# Substitutions at the interface of an antibody Fv with PTS sugar transporter subunit IIA

Target, bacterial PTS sugar transporter subunit IIA: MNLSEFMKEELIFLNVHVKDKEDLFKHIVDSMAEYRLIEEPASFLEELMQRENKASTFIGRGIALPHTRTLYVESPIIAFARLDNPISFSQNPQDAVRLVFLMGTPKSDPNTYLKILADLCAQLRDNDFRDQLMNVEERKQVLRMLAN

Starting Fv: VH: EVQLQESGPSLVKPSQTLSLTCSVTGDTDTYSNLSWIRKFPGNKLEYMGYISYNGDTNYHPSLKSRISITRDTSKNQYYLQLNSVTTEDTATYYCARRNLKYWGQGTSVTVSS VL: DIVLTQSPATLSVTPGDSVSLSCRASQSVEIGLHWYQQKSHESPRLLIKYAKKLESGIPSRFSGSGSGTDFTLSINSVETEDFGMYFCQQRLSSPTTFGGGTKLEIK

A model of the two together, with the target as the first chain:
Amino acid sequence: MNLSEFMKEELIFLNVHVKDKEDLFKHIVDSMAEYRLIEEPASFLEELMQRENKASTFIGRGIALPHTRTLYVESPIIAFARLDNPISFSQNPQDAVRLVFLMGTPKSDPNTYLKILADLCAQLRDNDFRDQLMNVEERKQVLRMLAN
Amino acid sequence: EVQLQESGPSLVKPSQTLSLTCSVTGDTDTYSNLSWIRKFPGNKLEYMGYISYNGDTNYHPSLKSRISITRDTSKNQYYLQLNSVTTEDTATYYCARRNLKYWGQGTSVTVSS
Amino acid sequence: DIVLTQSPATLSVTPGDSVSLSCRASQSVEIGLHWYQQKSHESPRLLIKYAKKLESGIPSRFSGSGSGTDFTLSINSVETEDFGMYFCQQRLSSPTTFGGGTKLEIK
């Protein structure tokens, strides 16, 4: 599927420096709120943190996929962050994360959530795709990479 | 400020196609769905369906065989087509945006021979 | 489909009275229940979102409560401008549905 349809260039962050996952989530959620892409930003952030704390979204290879099915988005929205400093998403400090895809999906459309997650995980298995994400210098290039 | 305006015929004959336009102004948000809702005589509201910001549609099951929602993003216009209308389709038709926060004024449509 | 049942169908009151309008869902909608007012010849106006969150610009005499299946819209000291139709709406589950409405009218 074309994942770039769920992404906005303003939610692509290529040089992120944050102290922990809560700091990262707040950074992204504040931007979503600035562009009016979500309702109730504080509640949305709380949902993300609760979901992440219940079971880490770290999937290995320096990648985390924080997400929530929520009342607070009309349609799926995906943000991408590349971290300058790795941070831990799990209780294992050796599980450092550099690439983050943060997603909000409508509770009213549960099937789209599963399709997005499955497609994103499939693309992230490709070593060349991950290397391109680590080296990309333009936000629009991230959109083009996810267009297919 | 977001403003919506419905337009189209006020009278349609049975078996014809009802075609309405929603013009949206003042909205720079590209991630909002556009919904169509109708109110029947007797004040009953029916959610007809939406077109998402990526062009996907979702229709009320009772209308699925007759309804089409489309858009022209260059004009910021959205279109409703309802085929094979009957007198039971007589209603006031609204478009709405941002989780039904912003509504148009509505356009009254009568289906009569 | 989730059916929303509003009661009473009609509520006749005098300005200054306090009233409660009920919306019952056929299955849980969590907090995904919203309230609208529609006066004659006007478009629906969003009053309460997410069961209890007052929309900007709505007078504080309006409040919402409930979660799951049972919801209430309350109007403390009804004013003459409050007469009209009130609808609940859920967006938790597709298709989106409305309640049948409660007419608030002058006694």
């Amino acid at each position: 599927m074309n994942l770039s349809e769920f992404m906005k260039e303003e939610l692509i962050f290529l040089n992120v420096h944050v102290k922990d996952k809560e700091d990262l989530f707040k950074h992204i959620v504040d931007s979503m709120a600035e562009y009016r892409l979500i309702e109730e930003p504080a509640s949305f952030l709380e949902e993300l943190m609760q979901r992440e704390n219940k079971a880490s979204t770290f999937i290995g290879r320096g990648i985390a996929l924080p997400h929530t099915r929520t009342l607070y988005v009309e349609s799926p929205i995906i943000a991408f962050a590349r971290l300058d400093n790795p941070i831990s998403f799990s209780q294992n400090p050796q599980d450092a994360v550099r690439l983050v895809f943060l997603m909000g999906t409508p509770k009213s459309d549960p099937n789209t959530y599963l399709k997005i997650l499955a497609d994103l995980c499939a693309q992230l298995r490709d070593n060349d795709f991950r290397d391109q994400l680590m080296n990309v210098e333009e936000r629009k290039q991230v959109l083009r990479m996810l267009a297919n | 400020e977001v403003q919506l305006q419905e337009s189209g015929p006020s009278l349609v004959k049975p078996s014809q196609t009802l075609s309405l336009t929603c013009s949206v102004t003042g909205d720079t948000d590209t991630y909002s769905n556009l919904s169509w809702i109708r109110k029947f005589p007797g004040n009953k509201l029916e959610y007809m369906g939406y077109i998402s910001y990526n062009g996907d549609t979702n229709y009320h099951p009772s209308l699925k065989s007759r309804i089409s929602i489309t858009r022209d993003t260059s004009k910021n216009q959205y279109y409703l087509q309802l085929n094979s209308v009957t007198t039971e389709d007589t209603a006031t038709y609204y478009c709405a945006r941002r989780n039904l926060k912003y509504w148009g004024q509505g356009t009254s449509v009568t289906v009569s021979s | 489909d989730i059916v929303l049942t509003q009661s009473p169908a009609t509520l006749s009151v005098t300005p200054g009275d306090s009233v409660s309008l009920s919306c019952r869902a056929s299955q849980s909608v969590e907090i995904g229940l919203h309230w609208y007012q529609q006066k004659s010849h006007e478009s629906p106006r969003l009053l309460i979102k997410y069961a209890k969150k007052l929309e900007s610009g709505i007078p504080s005499r309006f409040s919402g409560s409930g979660s799951g299946t049972d919801f209430t819209l309350s109007i403390n000291s009804v004013e003459t401008e409050d007469f009209g139709m009130y609808f609940c709406q859920q967006r938790l589950s597709s298709p989106t549905t409305f309640g049948g409405g409660t007419k608030l009218e002058i006694k």

All structures and outcomes described here came from computation, not measurement. Residues marked HC (heavy chain) or LC (light chain) belong to the antibody and are numbered sequentially along each chain; unmarked residues belong to the target.

The site comprised Glu5 and Phe6 in a helix, together with loop residues Met7, Lys8, Arg36, Leu37, Glu39, Glu40, Leu71 to Ser75, Lys107 and Ser108. The HC mainly faced Lys8, Arg36, Leu37, Glu74 and Ser75, while the LC faced Glu39, Glu40, Leu71, Tyr72 and Lys107. Each step was built on and compared with the current lead, initially the starting Fv.

## The LC beside Leu71

The first step put arginine in place of LC Tyr50, in CDR-L2, and the predicted effect was strongly negative. The tyrosine had hydrogen-bonded to Glu39 and the Leu71 backbone while lying against Glu40, Leu71 and Tyr72. The variant could not be placed reliably on the target. Although arginine complements glutamate in charge, it probably could not replace the ring's fit.

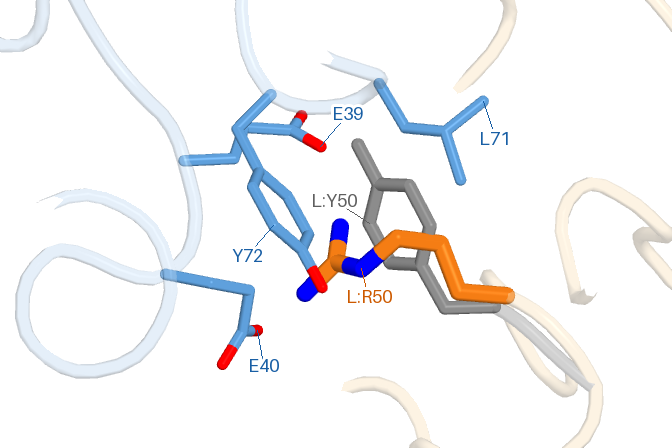
Arginine (orange) in place of LC Tyr50 (gray), overlaid on the earlier design's pose, with target residues Glu39, Glu40, Leu71 and Tyr72 in blue. Dashes in these pictures mark polar contacts in a single prediction; the text follows the consensus of the predictions, so the two can differ.

Phenylalanine in place of LC Leu92, in CDR-L3, was predicted to be neutral and was not kept. Both side chains rested against Leu71 and Lys107, although the variant lacked the backbone hydrogen bond to Ser108. This spot appeared to accept more than one hydrophobic shape.

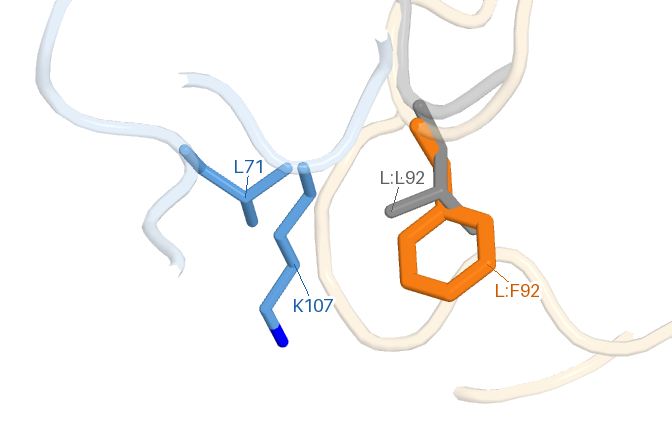
Phenylalanine in place of LC Leu92, with Leu71 and Lys107.

## The HC near Glu5 and Ser75

With histidine in place of HC Tyr53, in CDR-H2, the modelled interaction got stronger, and this variant became the current lead. The tyrosine had contacted Ser75 and hydrogen-bonded to the Pro76 backbone; histidine bonded to the Glu5 backbone instead. The smaller polar ring may have suited that partner well enough to offset an accompanying loss, the hydrogen bond from HC Asn33 to Ser75.

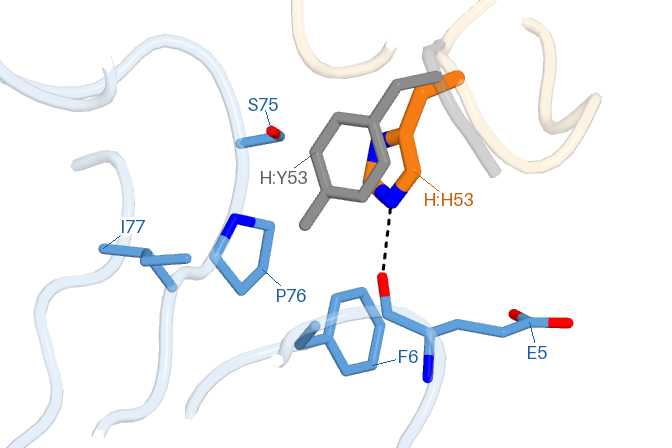
Histidine in place of HC Tyr53, with Glu5, Ser75 and Pro76.

## The LC at Lys107 and Tyr72

Histidine in place of LC Glu30, in CDR-L1, was expected to reduce affinity sharply. The glutamate had formed a salt bridge with Lys107, and the variant had no dependable modelled position. Histidine cannot supply a negative charge, which suggested that the charge pairing mattered.

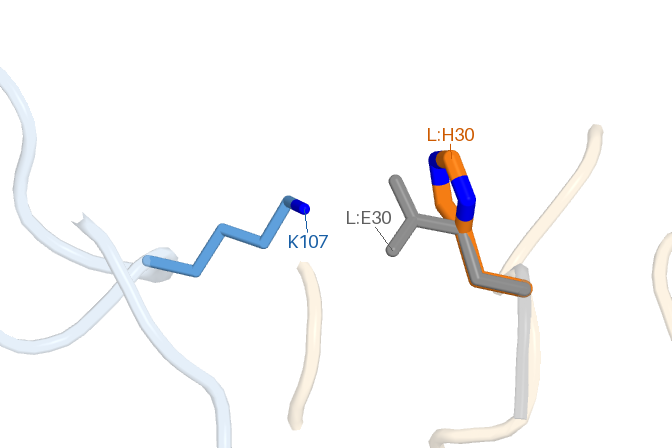
Histidine in place of LC Glu30, with Lys107.

The calculation also heavily disfavored leucine in place of LC Tyr50. Leucine still met Leu71 and Tyr72, but lost the contacts with Glu39 and Glu40 and the hydrogen bond to the Leu71 backbone. Hydrophobic contact alone seemed insufficient here.

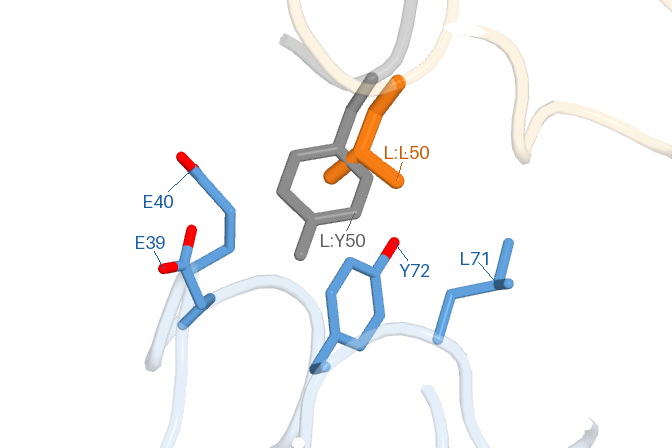
Leucine in place of LC Tyr50, with Glu39, Glu40, Leu71 and Tyr72.

## CDR-H1 at Glu74 and Ser75

Histidine in place of HC Asn33 was predicted to be beneficial and was carried forward. In the current lead, the asparagine had only grazed Glu74. Histidine lay against Glu74, bonded to it through the antibody backbone and hydrogen-bonded to Ser75. It thus recovered contacts present in the starting Fv, perhaps through its slightly longer reach.

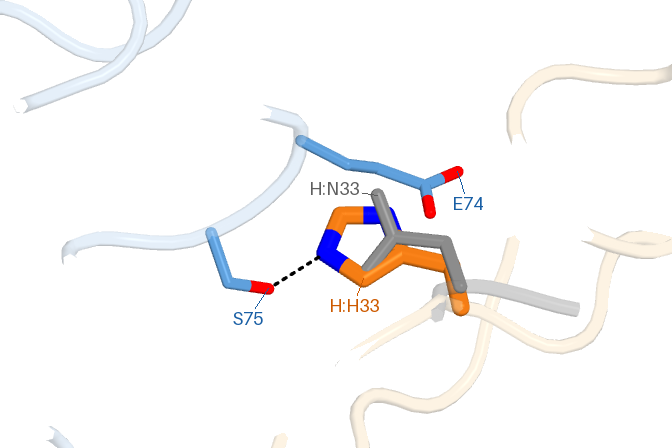
Histidine in place of HC Asn33, with Glu74 and Ser75.

Tyrosine in place of the new HC His33 made the modelled interaction much weaker. It kept the Glu74 contacts and added a hydrogen bond to that residue's backbone, but touched Ser75 without bonding to it. LC Ile31 also lost contact with Leu71, so the larger ring may have shifted the Fv on the target.

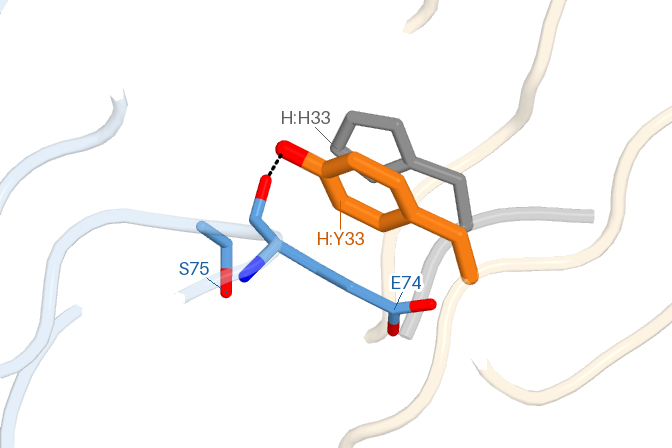
Tyrosine in place of HC His33, with Glu74 and Ser75.

## Margins of the interface

The next step combined isoleucine in place of HC Asp29 with glutamine in place of LC Ser93, and was predicted to be highly deleterious. The aspartate had made no consistent target contact, and the serine had only brushed Ser108. No reliable complex emerged. These sparse contacts did not explain the result, and neither substitution could be singled out.

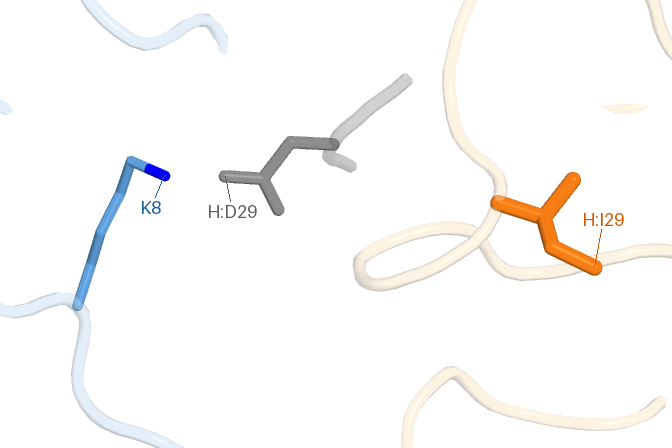
Isoleucine in place of HC Asp29, overlaid on the earlier design's pose, with Lys8.

Phenylalanine in place of LC Gly32, in CDR-L1, had a large negative predicted effect. The glycine had lain just within reach of Leu71, and the variant's placement was uncertain. There was probably too little room for a bulky ring.

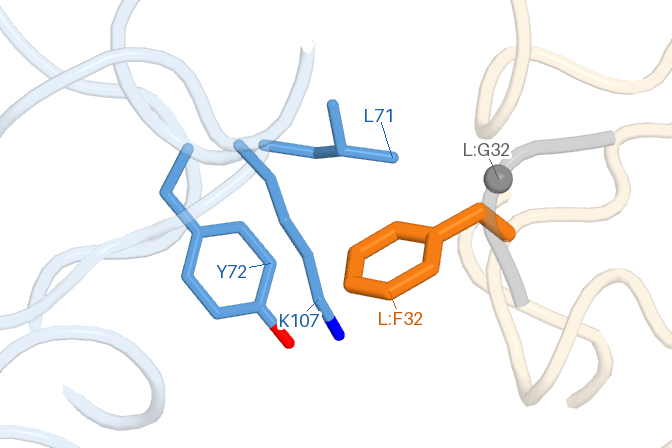
Phenylalanine in place of LC Gly32, with Leu71, Tyr72 and Lys107.

Proline in place of HC Ser32, together with threonine in place of LC Ser93, was strongly disfavored by the calculation. Proline made fuller contact with Glu74 than serine had, while threonine lost the marginal contact with Ser108. HC Asp29 gained a salt bridge to Arg36, but HC Tyr31 left Leu37. Proline may have distorted CDR-H1, although both unfavorable pairs also altered LC Ser93, so the cause remained unresolved.

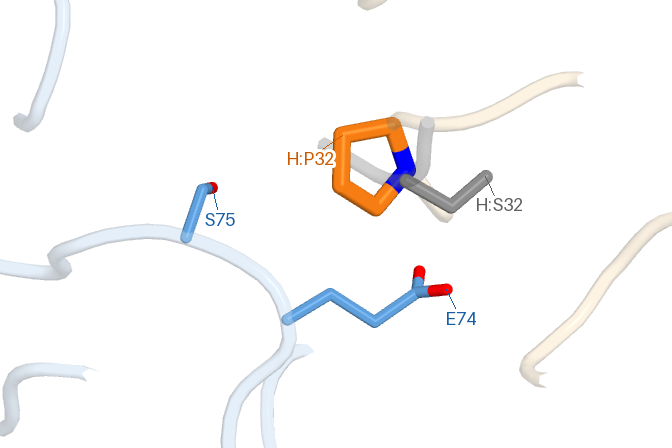
Proline in place of HC Ser32, with Glu74 and Ser75.

## Around Glu5, Glu40 and Lys8

Serine in place of HC Asn54, in CDR-H2, left the modelled interaction essentially unchanged, and asparagine was retained. Serine touched Glu5 without asparagine's hydrogen bond, while HC Asn99 gained a hydrogen bond to Glu39. Either the Glu5 bond contributed little or the new one compensated.

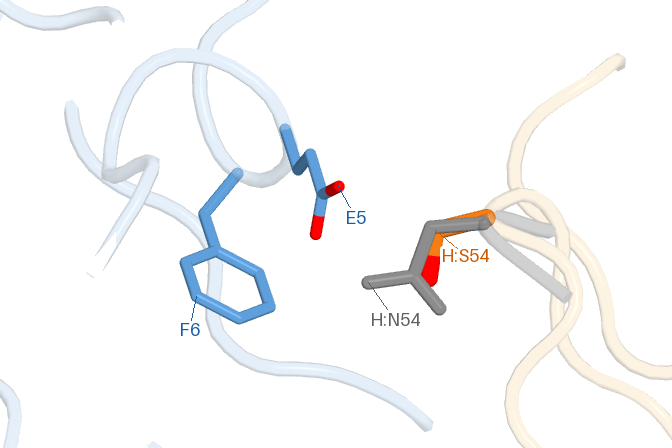
Serine in place of HC Asn54, with Glu5 and Phe6.

Isoleucine in place of LC Tyr50 was expected to reduce affinity greatly. It reached Glu40 and Tyr72 but neither Glu39 nor Leu71, tyrosine's hydrogen-bonding partners. Together with the arginine and leucine results, this pointed to a need for both a broad ring and a polar tip.

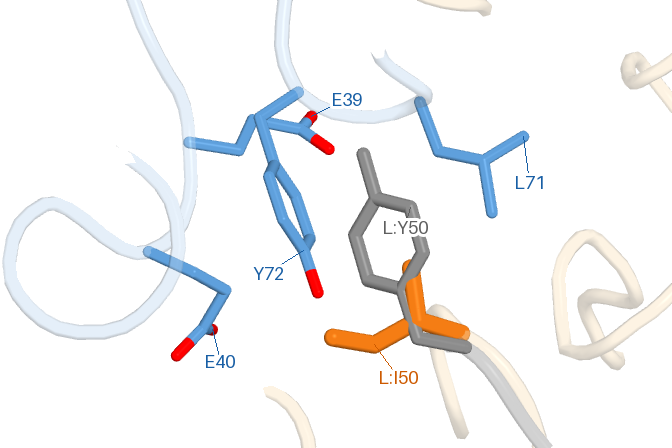
Isoleucine in place of LC Tyr50, with Glu39, Glu40, Leu71 and Tyr72.

The predicted effect of histidine in place of HC Tyr31, in CDR-H1, was negligible, and the current lead stood. Histidine gave up the Phe6 contact and the hydrogen bond to the Met7 backbone, but gained a bond from its own backbone to Ser75. Both rings lay against Lys8 and Leu37, which may have been the main role of this position.

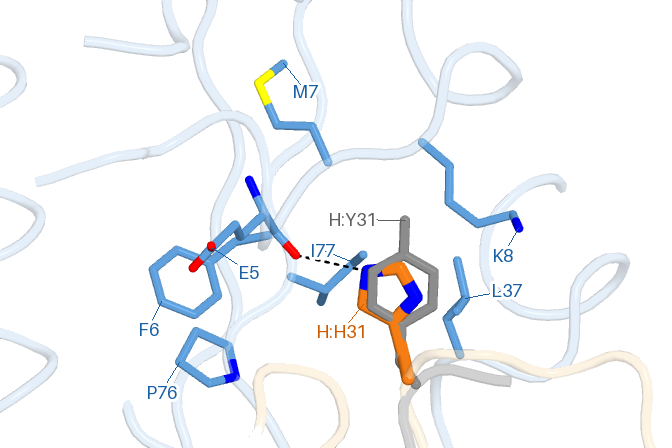
Histidine in place of HC Tyr31, with Phe6, Met7, Lys8 and Leu37.

## CDR-H3 and the Glu39 region

Methionine in place of HC Asn99, combined with isoleucine in place of LC Leu92, was favored by the calculation, and both substitutions entered the current lead. Methionine preserved the contact and backbone hydrogen bond with Glu74 and extended to Glu39 and Val73, as suits a long, flexible, nonpolar side chain. Isoleucine reproduced leucine's contacts with Leu71, Lys107 and Ser108. The new contacts were at methionine, but neither substitution was tested alone, so the gain belonged to the pair.

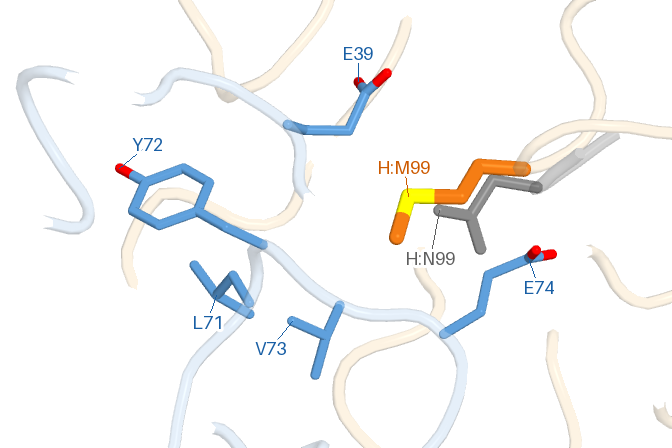
Methionine in place of HC Asn99, with Glu39, Val73 and Glu74.

With glycine in place of HC Asn54 and tyrosine in place of HC Met99, the modelled interaction got weaker. Glycine lost the hydrogen bond and most contact with Glu5, and HC Asp56 came near that similarly charged residue. Tyrosine kept methionine's contacts and also met Tyr72, bonding to its backbone, while LC Arg91 gained a salt bridge to Glu39. Repulsion near Glu5 or strain from the larger ring may have outweighed these additions; the pairing left this open.

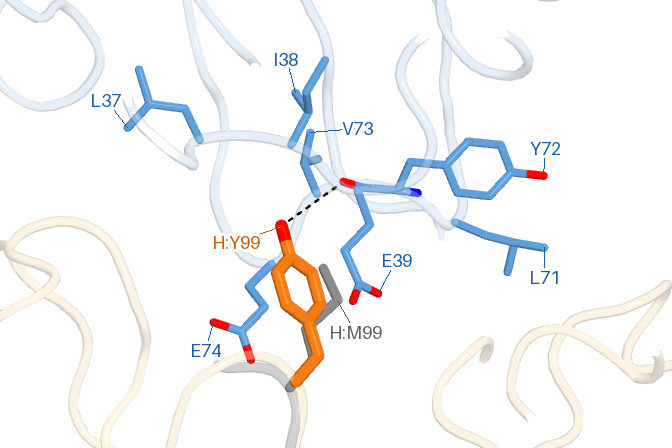
Tyrosine in place of HC Met99, with Glu39, Tyr72, Val73 and Glu74.

Serine in place of the framework residue LC Lys49 was predicted to be neutral and was not adopted. Lysine had formed salt bridges with Glu39 and Glu40, whereas serine made no persistent contact. The neighboring LC Tyr50 and LC Lys53 may have engaged this acidic patch sufficiently.

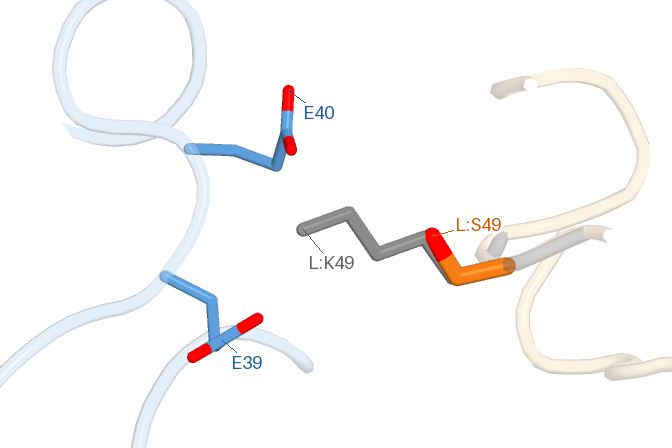
Serine in place of LC Lys49, with Glu39 and Glu40.

## The resulting Fv

The best design overall carried HC His33, HC His53, HC Met99 and LC Ile92. Its interface was modelled with confidence, and its predicted interaction was much stronger than that of the starting Fv.

Final Fv: VH: EVQLQESGPSLVKPSQTLSLTCSVTGDTDTYSHLSWIRKFPGNKLEYMGYISHNGDTNYHPSLKSRISITRDTSKNQYYLQLNSVTTEDTATYYCARRMLKYWGQGTSVTVSS VL: DIVLTQSPATLSVTPGDSVSLSCRASQSVEIGLHWYQQKSHESPRLLIKYAKKLESGIPSRFSGSGSGTDFTLSINSVETEDFGMYFCQQRISSPTTFGGGTKLEIK

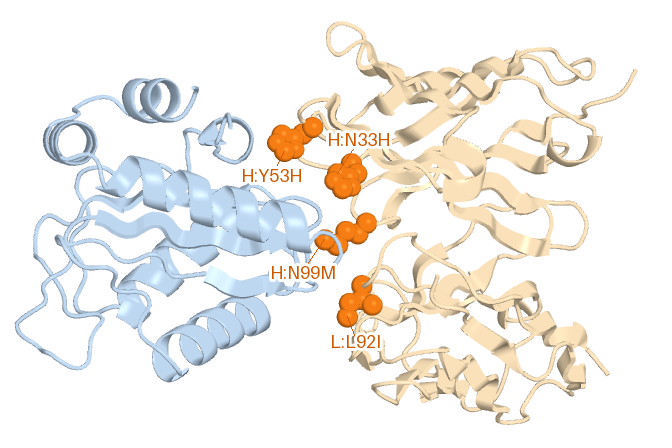
The final complex, with the target in pale blue, the Fv in pale orange and side chains that differ from the start as orange spheres.

## Side-chain preferences across the site

On the LC, the predictions favored tyrosine at position 50, spanning Glu39, Glu40, Leu71 and Tyr72, an acidic residue at 30 opposite Lys107, and glycine at 32. Position 92 accepted several hydrophobic side chains against Leu71 and Lys107, and the positive charge at 49 appeared dispensable.

On the HC, they favored histidine at 33 for Glu74 and Ser75, and histidine at 53 for the Glu5 backbone. Methionine at 99, reaching Glu39 and Val73, was favored in combination with LC Ile92. Either tyrosine or histidine served at 31 against Lys8 and Leu37, and either asparagine or serine at 54 beside Glu5.

The calculations argued against replacing LC Tyr50 or LC Glu30 and against large rings at LC 32 or HC 33. They also disfavored the paired substitutions involving LC Ser93, and HC Gly54 combined with HC Tyr99. Added contacts did not by themselves ensure a stronger predicted interaction.